# Side-chain edits in a minibinder against a Listeria flavodoxin-like protein

The binder covered a surface of helices, strands and loops on a flavodoxin-like fold domain-containing protein from Listeria. Aromatic side chains lay there beside a positively charged stretch rich in arginine.

Target sequence: MARILVVQADSREKGTMKSLSEIYIAYMQELKHEVKVVDLATLDYDKTLSKGYKTERTSEMLKVNAYAHQSDLLVFFYPIWFANVPSALKGFIENLFWVGETYSFKTKEYLFQGKWRGKRASIFYSIGGSEFYHYLFGWSGYRGLRQPLWLSGVFRIKHTSFDRMDRTKRKSETYYKKRVVALAKRDGRRLAHL

Starting minibinder, 86 residues: DDDNSPAVAEMIEKVARALAEMVLASLEEAQFDGDFTGDVDALAEEILDEGMEALFGEVLGKYTTRRQRRRIREAALRMYREMRNQ

A model of the two together, with the target as the first chain:
Amino acid sequence: MARILVVQADSREKGTMKSLSEIYIAYMQELKHEVKVVDLATLDYDKTLSKGYKTERTSEMLKVNAYAHQSDLLVFFYPIWFANVPSALKGFIENLFWVGETYSFKTKEYLFQGKWRGKRASIFYSIGGSEFYHYLFGWSGYRGLRQPLWLSGVFRIKHTSFDRMDRTKRKSETYYKKRVVALAKRDGRRLAHL
Amino acid sequence: DDDNSPAVAEMIEKVARALAEMVLASLEEAQFDGDFTGDVDALAEEILDEGMEALFGEVLGKYTTRRQRRRIREAALRMYREMRNQ
């Protein structure tokens, strides 16, 4: 049994990645894993950090922070917009990866500590354009989430793109569902190695 | 500062070890379930270079010289190989 945080990082009420995440969640619950689902469309959190790290996080966000700290696997489902993470996810990242809580840096000792060592991550994102176009932009929509994970000591990261979701010629619903089931089974096997 | 000072040597050791741990863990994950079967050494160097860019681009770049960063890279590769062989 593992603890899993699943972040539905789409600000829309009914995004396709959110629908696929529900299949993933159901599989992990069938395996008797503890799953906390965070829906950024409904989470009460402050996206602006108007005072930087002196900004007060909401009580709902602090509960998410506490659960994430105890999680074995962090899972993210989101669309890539403008070759980057969507704004809702960027705001969430700034609340989740809080200095002193997921990482620390002690200048006098040149000591950098990732406090989430041993955790794993799975990153699932949709793209509507060509993978080549995202390649030219250095996969910013993936790397924008990878960097804070790395800083926190999360090095065991899988990432998967779901392509052609915004194009006029979408792949079948069955295709995407089969892919997400296979990826959930893979992550079940990753958790069995804990 | 003097590149041979005990403080610089300790910094190189600590940073290189952290990077080596990152490389080892990332490679184990990349190879999990047969996902990567190519040149492991080439992938290790790519991961290390990306990690160094992430670390020294904005975080530690001000506090290190190019020579120190090269020494860190060399030490990290050595440490990674030692860790992998255990």

The binder's first helix supplied much of the starting interface. Its Met22 rested against target Trp150 and Phe155, while its glutamates paired with target arginines. The following loop and the other helices extended the contact. Each step was made on the running best and compared with it. All structures and binding effects described here, however plausible, were computed rather than measured.

## Step 1: Glu28Arg/Phe32Pro

Glu28Arg/Phe32Pro sharply decreased predicted affinity, and the start remained the running best. Binder Glu28 had formed a salt bridge with target Arg156, and binder Phe32 had lain against target Arg189, Arg190 and His193. The variant could not be placed reliably. Charge repulsion, loss of the loop's aromatic ring, or both may have been responsible.

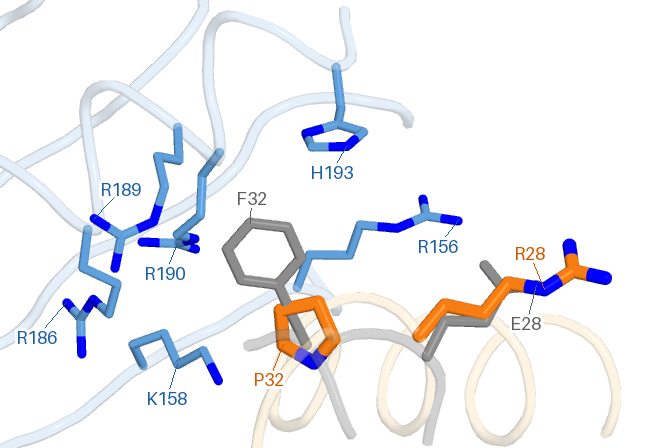
Glu28Arg/Phe32Pro laid onto the earlier pose, with old side chains gray, new ones orange and target residues, including Arg156, Arg189, Arg190 and His193, blue. The close-ups each come from a single predicted structure, whose polar contacts are dashed; some don't hold up in repeat predictions, and the text doesn't count them.

## Step 2: Val15Asn

Val15Asn came out ahead in the prediction and became the running best. Valine, in the first helix, had made no lasting target contact, whereas asparagine hydrogen-bonded to the backbone of target Glu109 and Tyr110. Its amide probably helped by engaging polar groups that a hydrocarbon side chain could not.

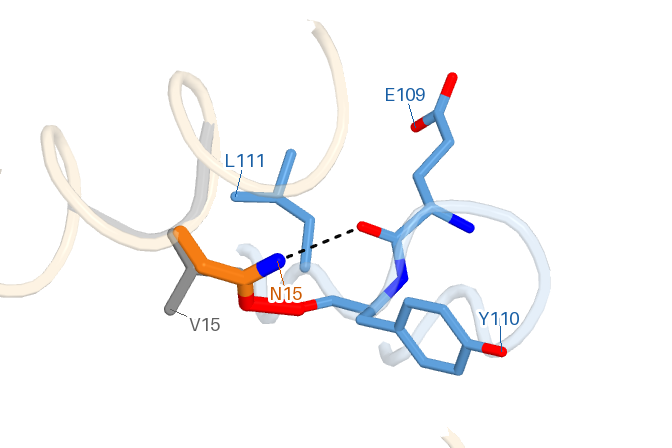
Val15Asn beside target Glu109, Tyr110 and Leu111.

## Step 3: Ala18Met/Ala25Ser

Ala18Met/Ala25Ser left predicted affinity about the same and was not kept. In the binder's first helix, Ala18 had sat against target Phe112, while methionine only grazed Phe112 and Phe155. Serine at position 25 retained alanine's contact with target Arg156 but lost Phe155. Binder Glu21 gained a salt bridge to target Arg117, so small gains and losses may have cancelled.

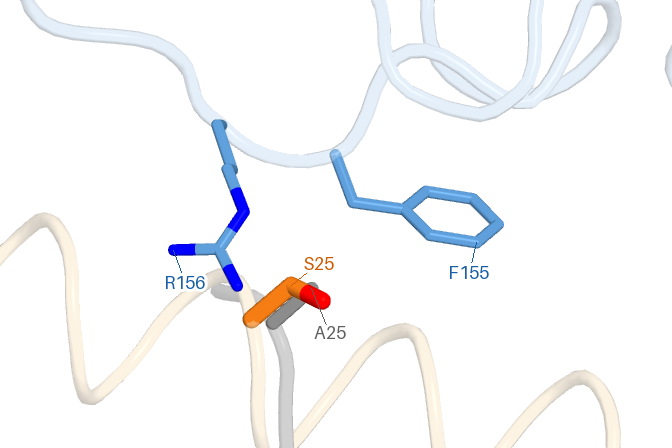
Ala25Ser with target Phe155 and Arg156.

## Step 4: Ala25Glu/Glu29Pro

Ala25Glu/Glu29Pro was strongly disfavored by the calculation and was dropped. Binder Ala25 had contacted target Phe155 and Arg156. Binder Glu29 had lain along target Arg156 to Lys158, with a backbone hydrogen bond to Lys158 and a salt bridge to Arg190. No dependable arrangement emerged for the variant. Proline may have distorted the helix, and glutamate may have been too large for alanine's place.

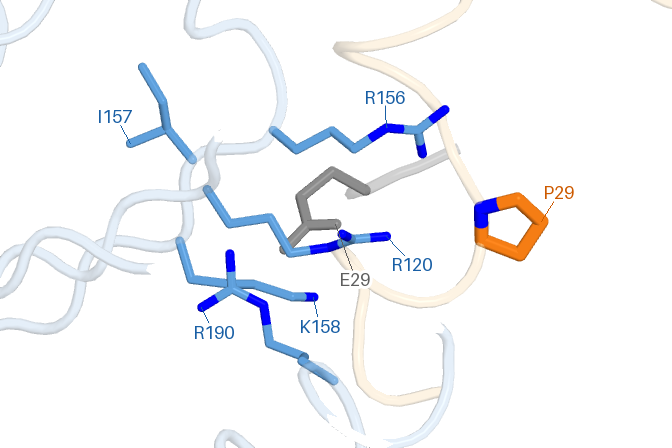
Glu29Pro overlaid on the earlier pose near target Arg156, Ile157, Lys158 and Arg190.

## Step 5: Gly51Met

Gly51Met gave a poorer predicted binder, leaving the running best unchanged. Glycine, in the second helix, had scarcely reached target Trp150. Methionine settled against that ring, but binder Met22 lost its own contact with it, suggesting that the new side chain displaced a more useful interaction.

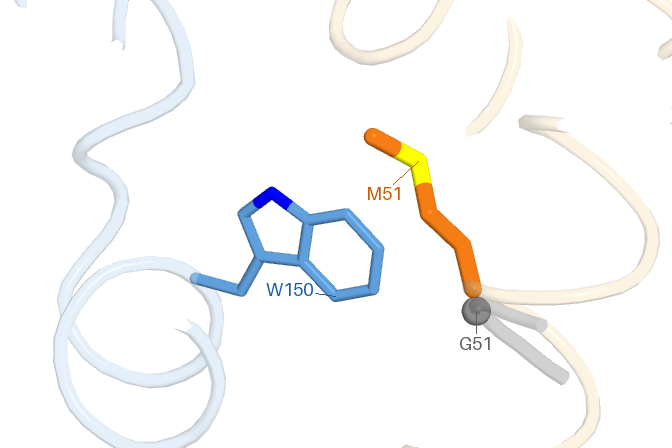
Gly51Met next to target Trp150.

## Step 6: Lys14His/Met22Ile

Lys14His/Met22Ile came out far behind in the prediction and was set aside. Binder position 14 exchanged a salt bridge to target Glu109 for contact with Leu111, and binder Glu21 gained a salt bridge to target Arg117. Isoleucine, like methionine, touched target Trp150 and Phe155. These contacts did not readily explain so large a loss, although a branched side chain might have fitted the rings less well.

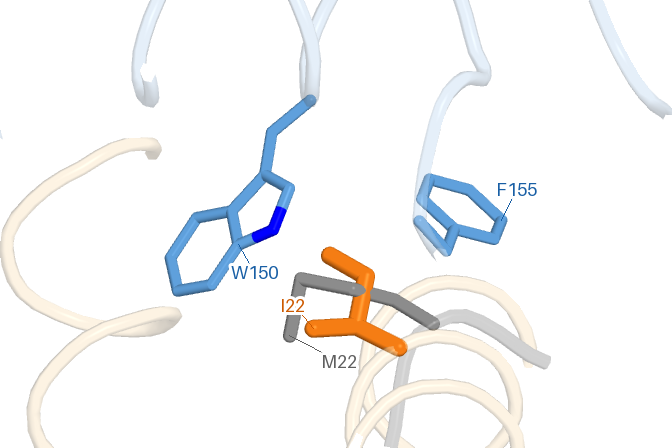
Met22Ile with target Trp150 and Phe155.

## Step 7: Ala18Met/Ser26Leu

With Ala18Met/Ser26Leu, predicted affinity decreased steeply, and the running best stood. Binder Ala18 had contacted target Phe112, and binder Ser26 had lightly brushed target Trp150 and Phe155. The variant's placement was uncertain. Because Ala18Met had been tolerated in step 3, albeit with another partner, crowding by leucine at position 26 seemed the likelier cause.

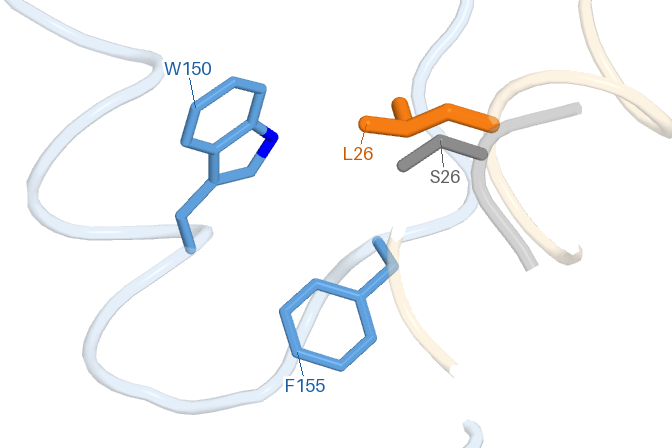
Ser26Leu near target Trp150 and Phe155.

## Step 8: Lys14His/Ala18Tyr

Lys14His/Ala18Tyr increased predicted affinity, and both edits joined Val15Asn in the running best. Where alanine had met only target Phe112, tyrosine lay against Phe112, Gly114, Arg117 and Phe155 and hydrogen-bonded to the backbone of Trp150, Leu151 and Gly153. Histidine gave up lysine's salt bridge to target Glu109 for contact with Leu111 and a hydrogen bond to the Phe112 backbone.

Elsewhere, binder Glu21 paired with target Arg117, and binder Ile47 reached target Trp150. Tyrosine appeared to suit a pocket offering both aromatic surface and polar backbone, but this step could not divide the credit between the edits.

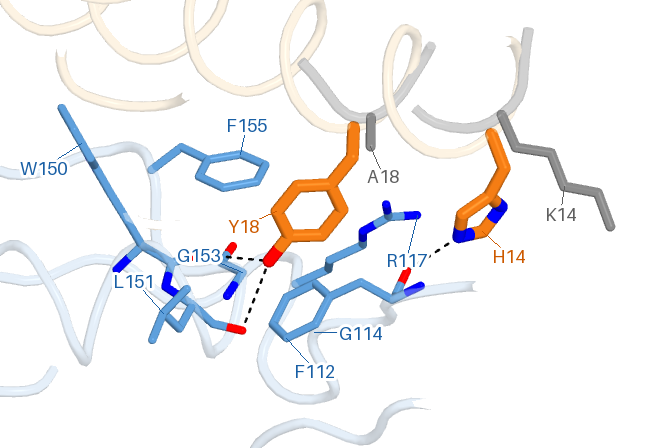
Lys14His/Ala18Tyr with target Phe112, Gly114, Arg117, Trp150, Leu151, Gly153 and Phe155.

## Step 9: Glu28Asp

Glu28Asp came out roughly level in the prediction and was not carried forward. Aspartate preserved the salt bridge to target Arg156 and also rested against that residue, while binder Ile47 lost contact with target Trp150. Either length of acidic side chain apparently served here.

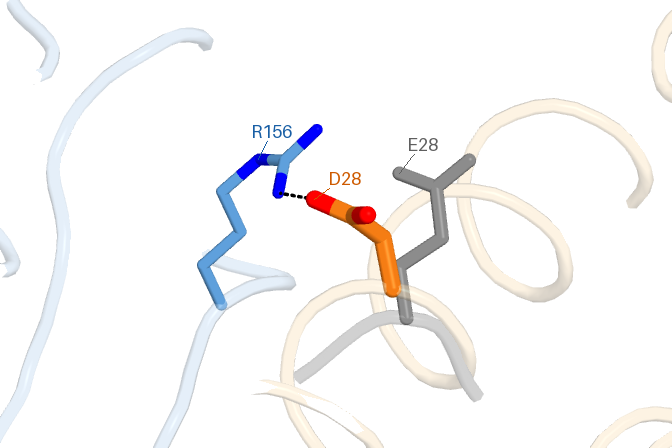
Glu28Asp beside target Arg156.

## Step 10: Glu10Phe

Glu10Phe made little difference to predicted affinity, so the running best retained glutamate. Phenylalanine turned a marginal contact with target Leu111 into a fuller one. Binder Met11 also reached that leucine, and binder Asn15 gained a hydrogen bond to the target's Phe112 backbone. Why these additions brought no clear benefit was not evident.

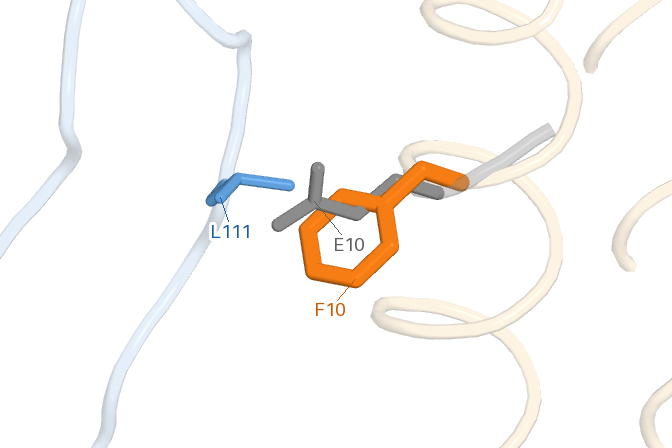
Glu10Phe next to target Leu111.

## Step 11: Tyr18Leu

The calculation disfavored Tyr18Leu, and tyrosine stayed. Leucine kept only the contact with target Phe155 and made none of tyrosine's hydrogen bonds, and binder Ile47 lost touch with target Trp150. This single edit supported a contribution from tyrosine itself, probably through its reach and its hydroxyl.

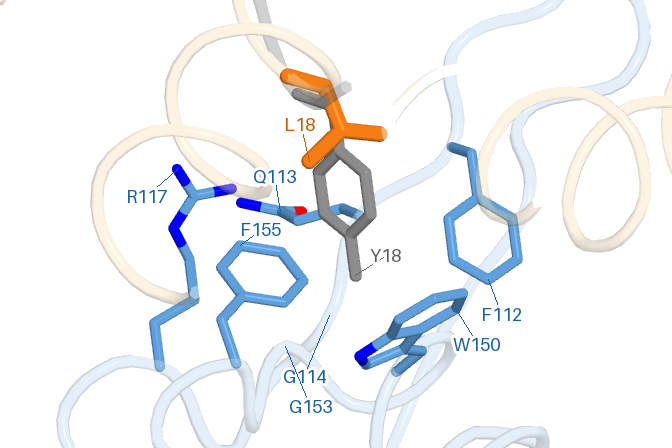
Tyr18Leu among target residues including Phe112, Arg117, Trp150 and Phe155.

## Step 12: Tyr18Leu/Ala30Leu

Tyr18Leu/Ala30Leu was a much poorer predicted binder and was discarded. Binder Leu18 contacted target Phe112 and Phe155 but again lacked tyrosine's hydrogen bonds. The larger loss than in step 11 pointed to an added cost from Ala30Leu. The contacts did not explain it, since both alanine and leucine there only skimmed target Lys158.

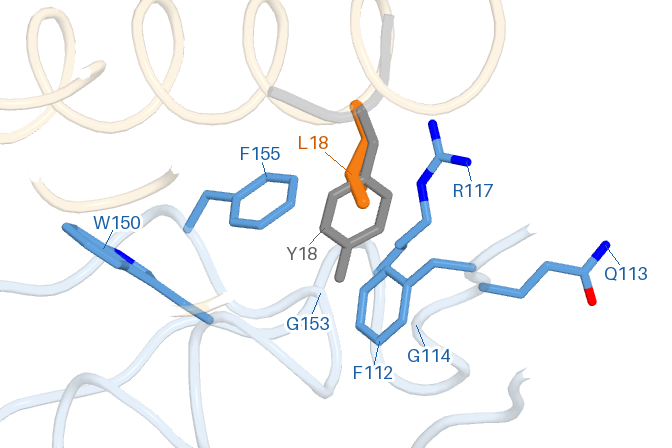
Tyr18Leu in the paired variant, near target Phe112, Arg117, Trp150 and Phe155.

## Step 13: Met22Ile/Glu29Leu

Met22Ile/Glu29Leu greatly decreased predicted affinity, and neither edit was kept. Binder Met22 had lain against target Trp150 and Phe155, while binder Glu29 had bridged to target Arg120 and Arg190 and run along Arg156 to Lys158. The variant had no well-defined position on the target. Leucine could not replace the salt bridges, but Met22Ile had also featured in the large loss of step 6, so either edit could have contributed.

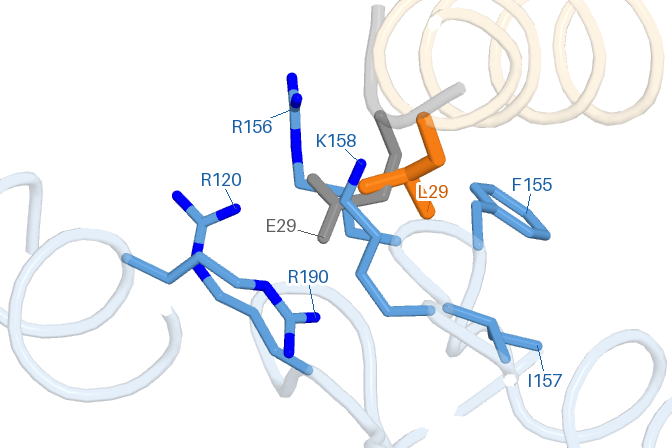
Glu29Leu superimposed on the earlier pose, with target Arg120, Arg156, Lys158 and Arg190.

## Step 14: Tyr18Phe/Glu50Met

Tyr18Phe/Glu50Met came out behind in the prediction and was not adopted. Phenylalanine contacted target Phe112, Leu151 and Phe155 but, lacking the hydroxyl, lost the hydrogen bonds to the backbone. In the second helix, methionine kept glutamate's contact with target Trp150 without its salt bridge to Arg146. Either polar loss may have outweighed new contacts from binder Asn15 and Glu58 to target Phe112 and Leu151, respectively.

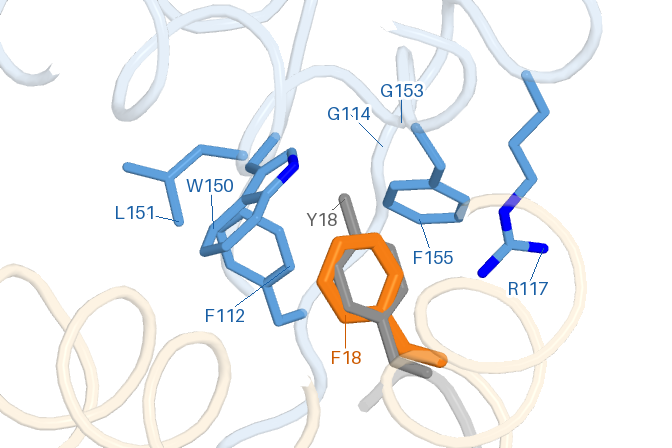
Tyr18Phe with target Phe112, Trp150, Leu151, Gly153 and Phe155.

## Step 15: Met22Leu/Glu50Phe

Met22Leu/Glu50Phe was heavily disfavored by the calculation, and the running best held. Leucine, like methionine, met target Trp150 and Phe155. Phenylalanine lay against target Arg143 and Trp150 but forfeited the Arg146 salt bridge. Binder Asn15 and Glu58 gained the same contacts as in step 14. The missing charge, an altered fit at position 22, or both could have accounted for the decline.

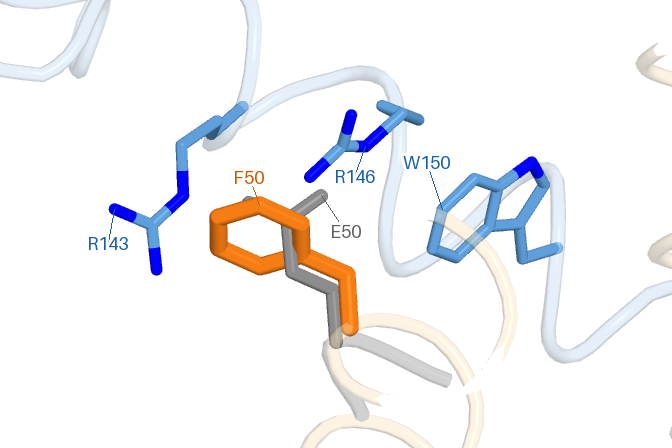
Glu50Phe beside target Arg143, Arg146 and Trp150.

## Step 16: Ala25Gly/Glu50Trp

Ala25Gly/Glu50Trp produced a far poorer predicted binder and was not retained. Glycine loosened alanine's contacts with target Phe155 and Arg156 and may have destabilized the helix, although binder Glu21 gained contact with target Phe155. Tryptophan touched target Arg143 and Trp150, again without the Arg146 salt bridge. Every replacement of binder Glu50 thus accompanied a loss, though none was tested alone.

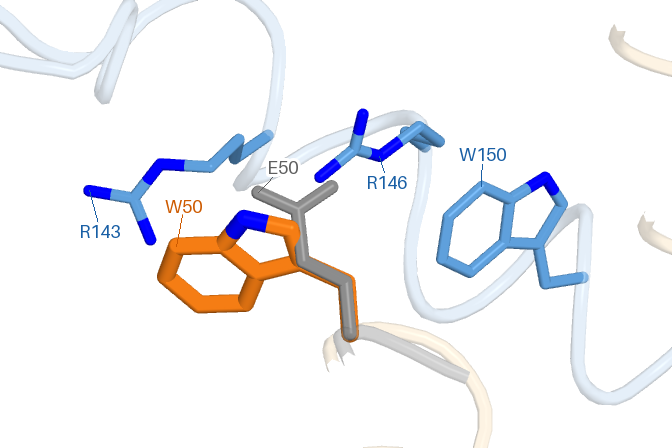
Glu50Trp near target Arg143, Arg146 and Trp150.

## The resulting design and the target's preferences

The best design overall was that of step 8, Lys14His/Val15Asn/Ala18Tyr. It was a far better predicted binder than the start, and its interface was modelled with confidence.

Final sequence: DDDNSPAVAEMIEHNARYLAEMVLASLEEAQFDGDFTGDVDALAEEILDEGMEALFGEVLGKYTTRRQRRRIREAALRMYREMRNQ

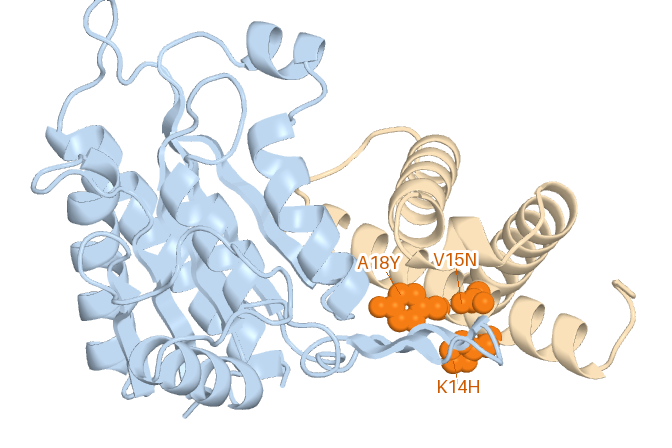
The whole final complex, with the target pale blue, the binder pale orange and the Lys14His/Val15Asn/Ala18Tyr side chains as orange spheres.

The predictions favored a first helix that both covered the target's aromatic residues and hydrogen-bonded to its backbone. Binder Tyr18 did both and outperformed leucine. Asparagine was preferred to valine at position 15, while His14 also reached the target backbone, although its separate value was unknown. Further along the helix, the favored designs kept a flexible Met22 against target Trp150 and Phe155, and small side chains at binder Ala25, Ser26 and Ala30.

Acidic binder residues matched the target's positive charges: Glu21 with Arg117, glutamate or aspartate at position 28 with Arg156, Glu29 with Arg120 and Arg190, and Glu50 with Arg146. Binder Phe32 covered the target helix around Arg189. The binder's Leu55, Val59, Leu60 and Tyr63, which were never varied, added hydrophobic contact across target Phe105, Tyr110 and Phe112.

The calculation disfavored methionine at binder position 51. It also disfavored variants that introduced proline at 29 or 32, removed the negative charge at 28, 29 or 50, placed a branched side chain at 22, put leucine at 26 or 30, or put glycine or glutamate at 25, although these warnings rested on paired edits. Added hydrophobic contact alone did not ensure higher predicted affinity, and the steps that increased it both added hydrogen bonds to the target's backbone.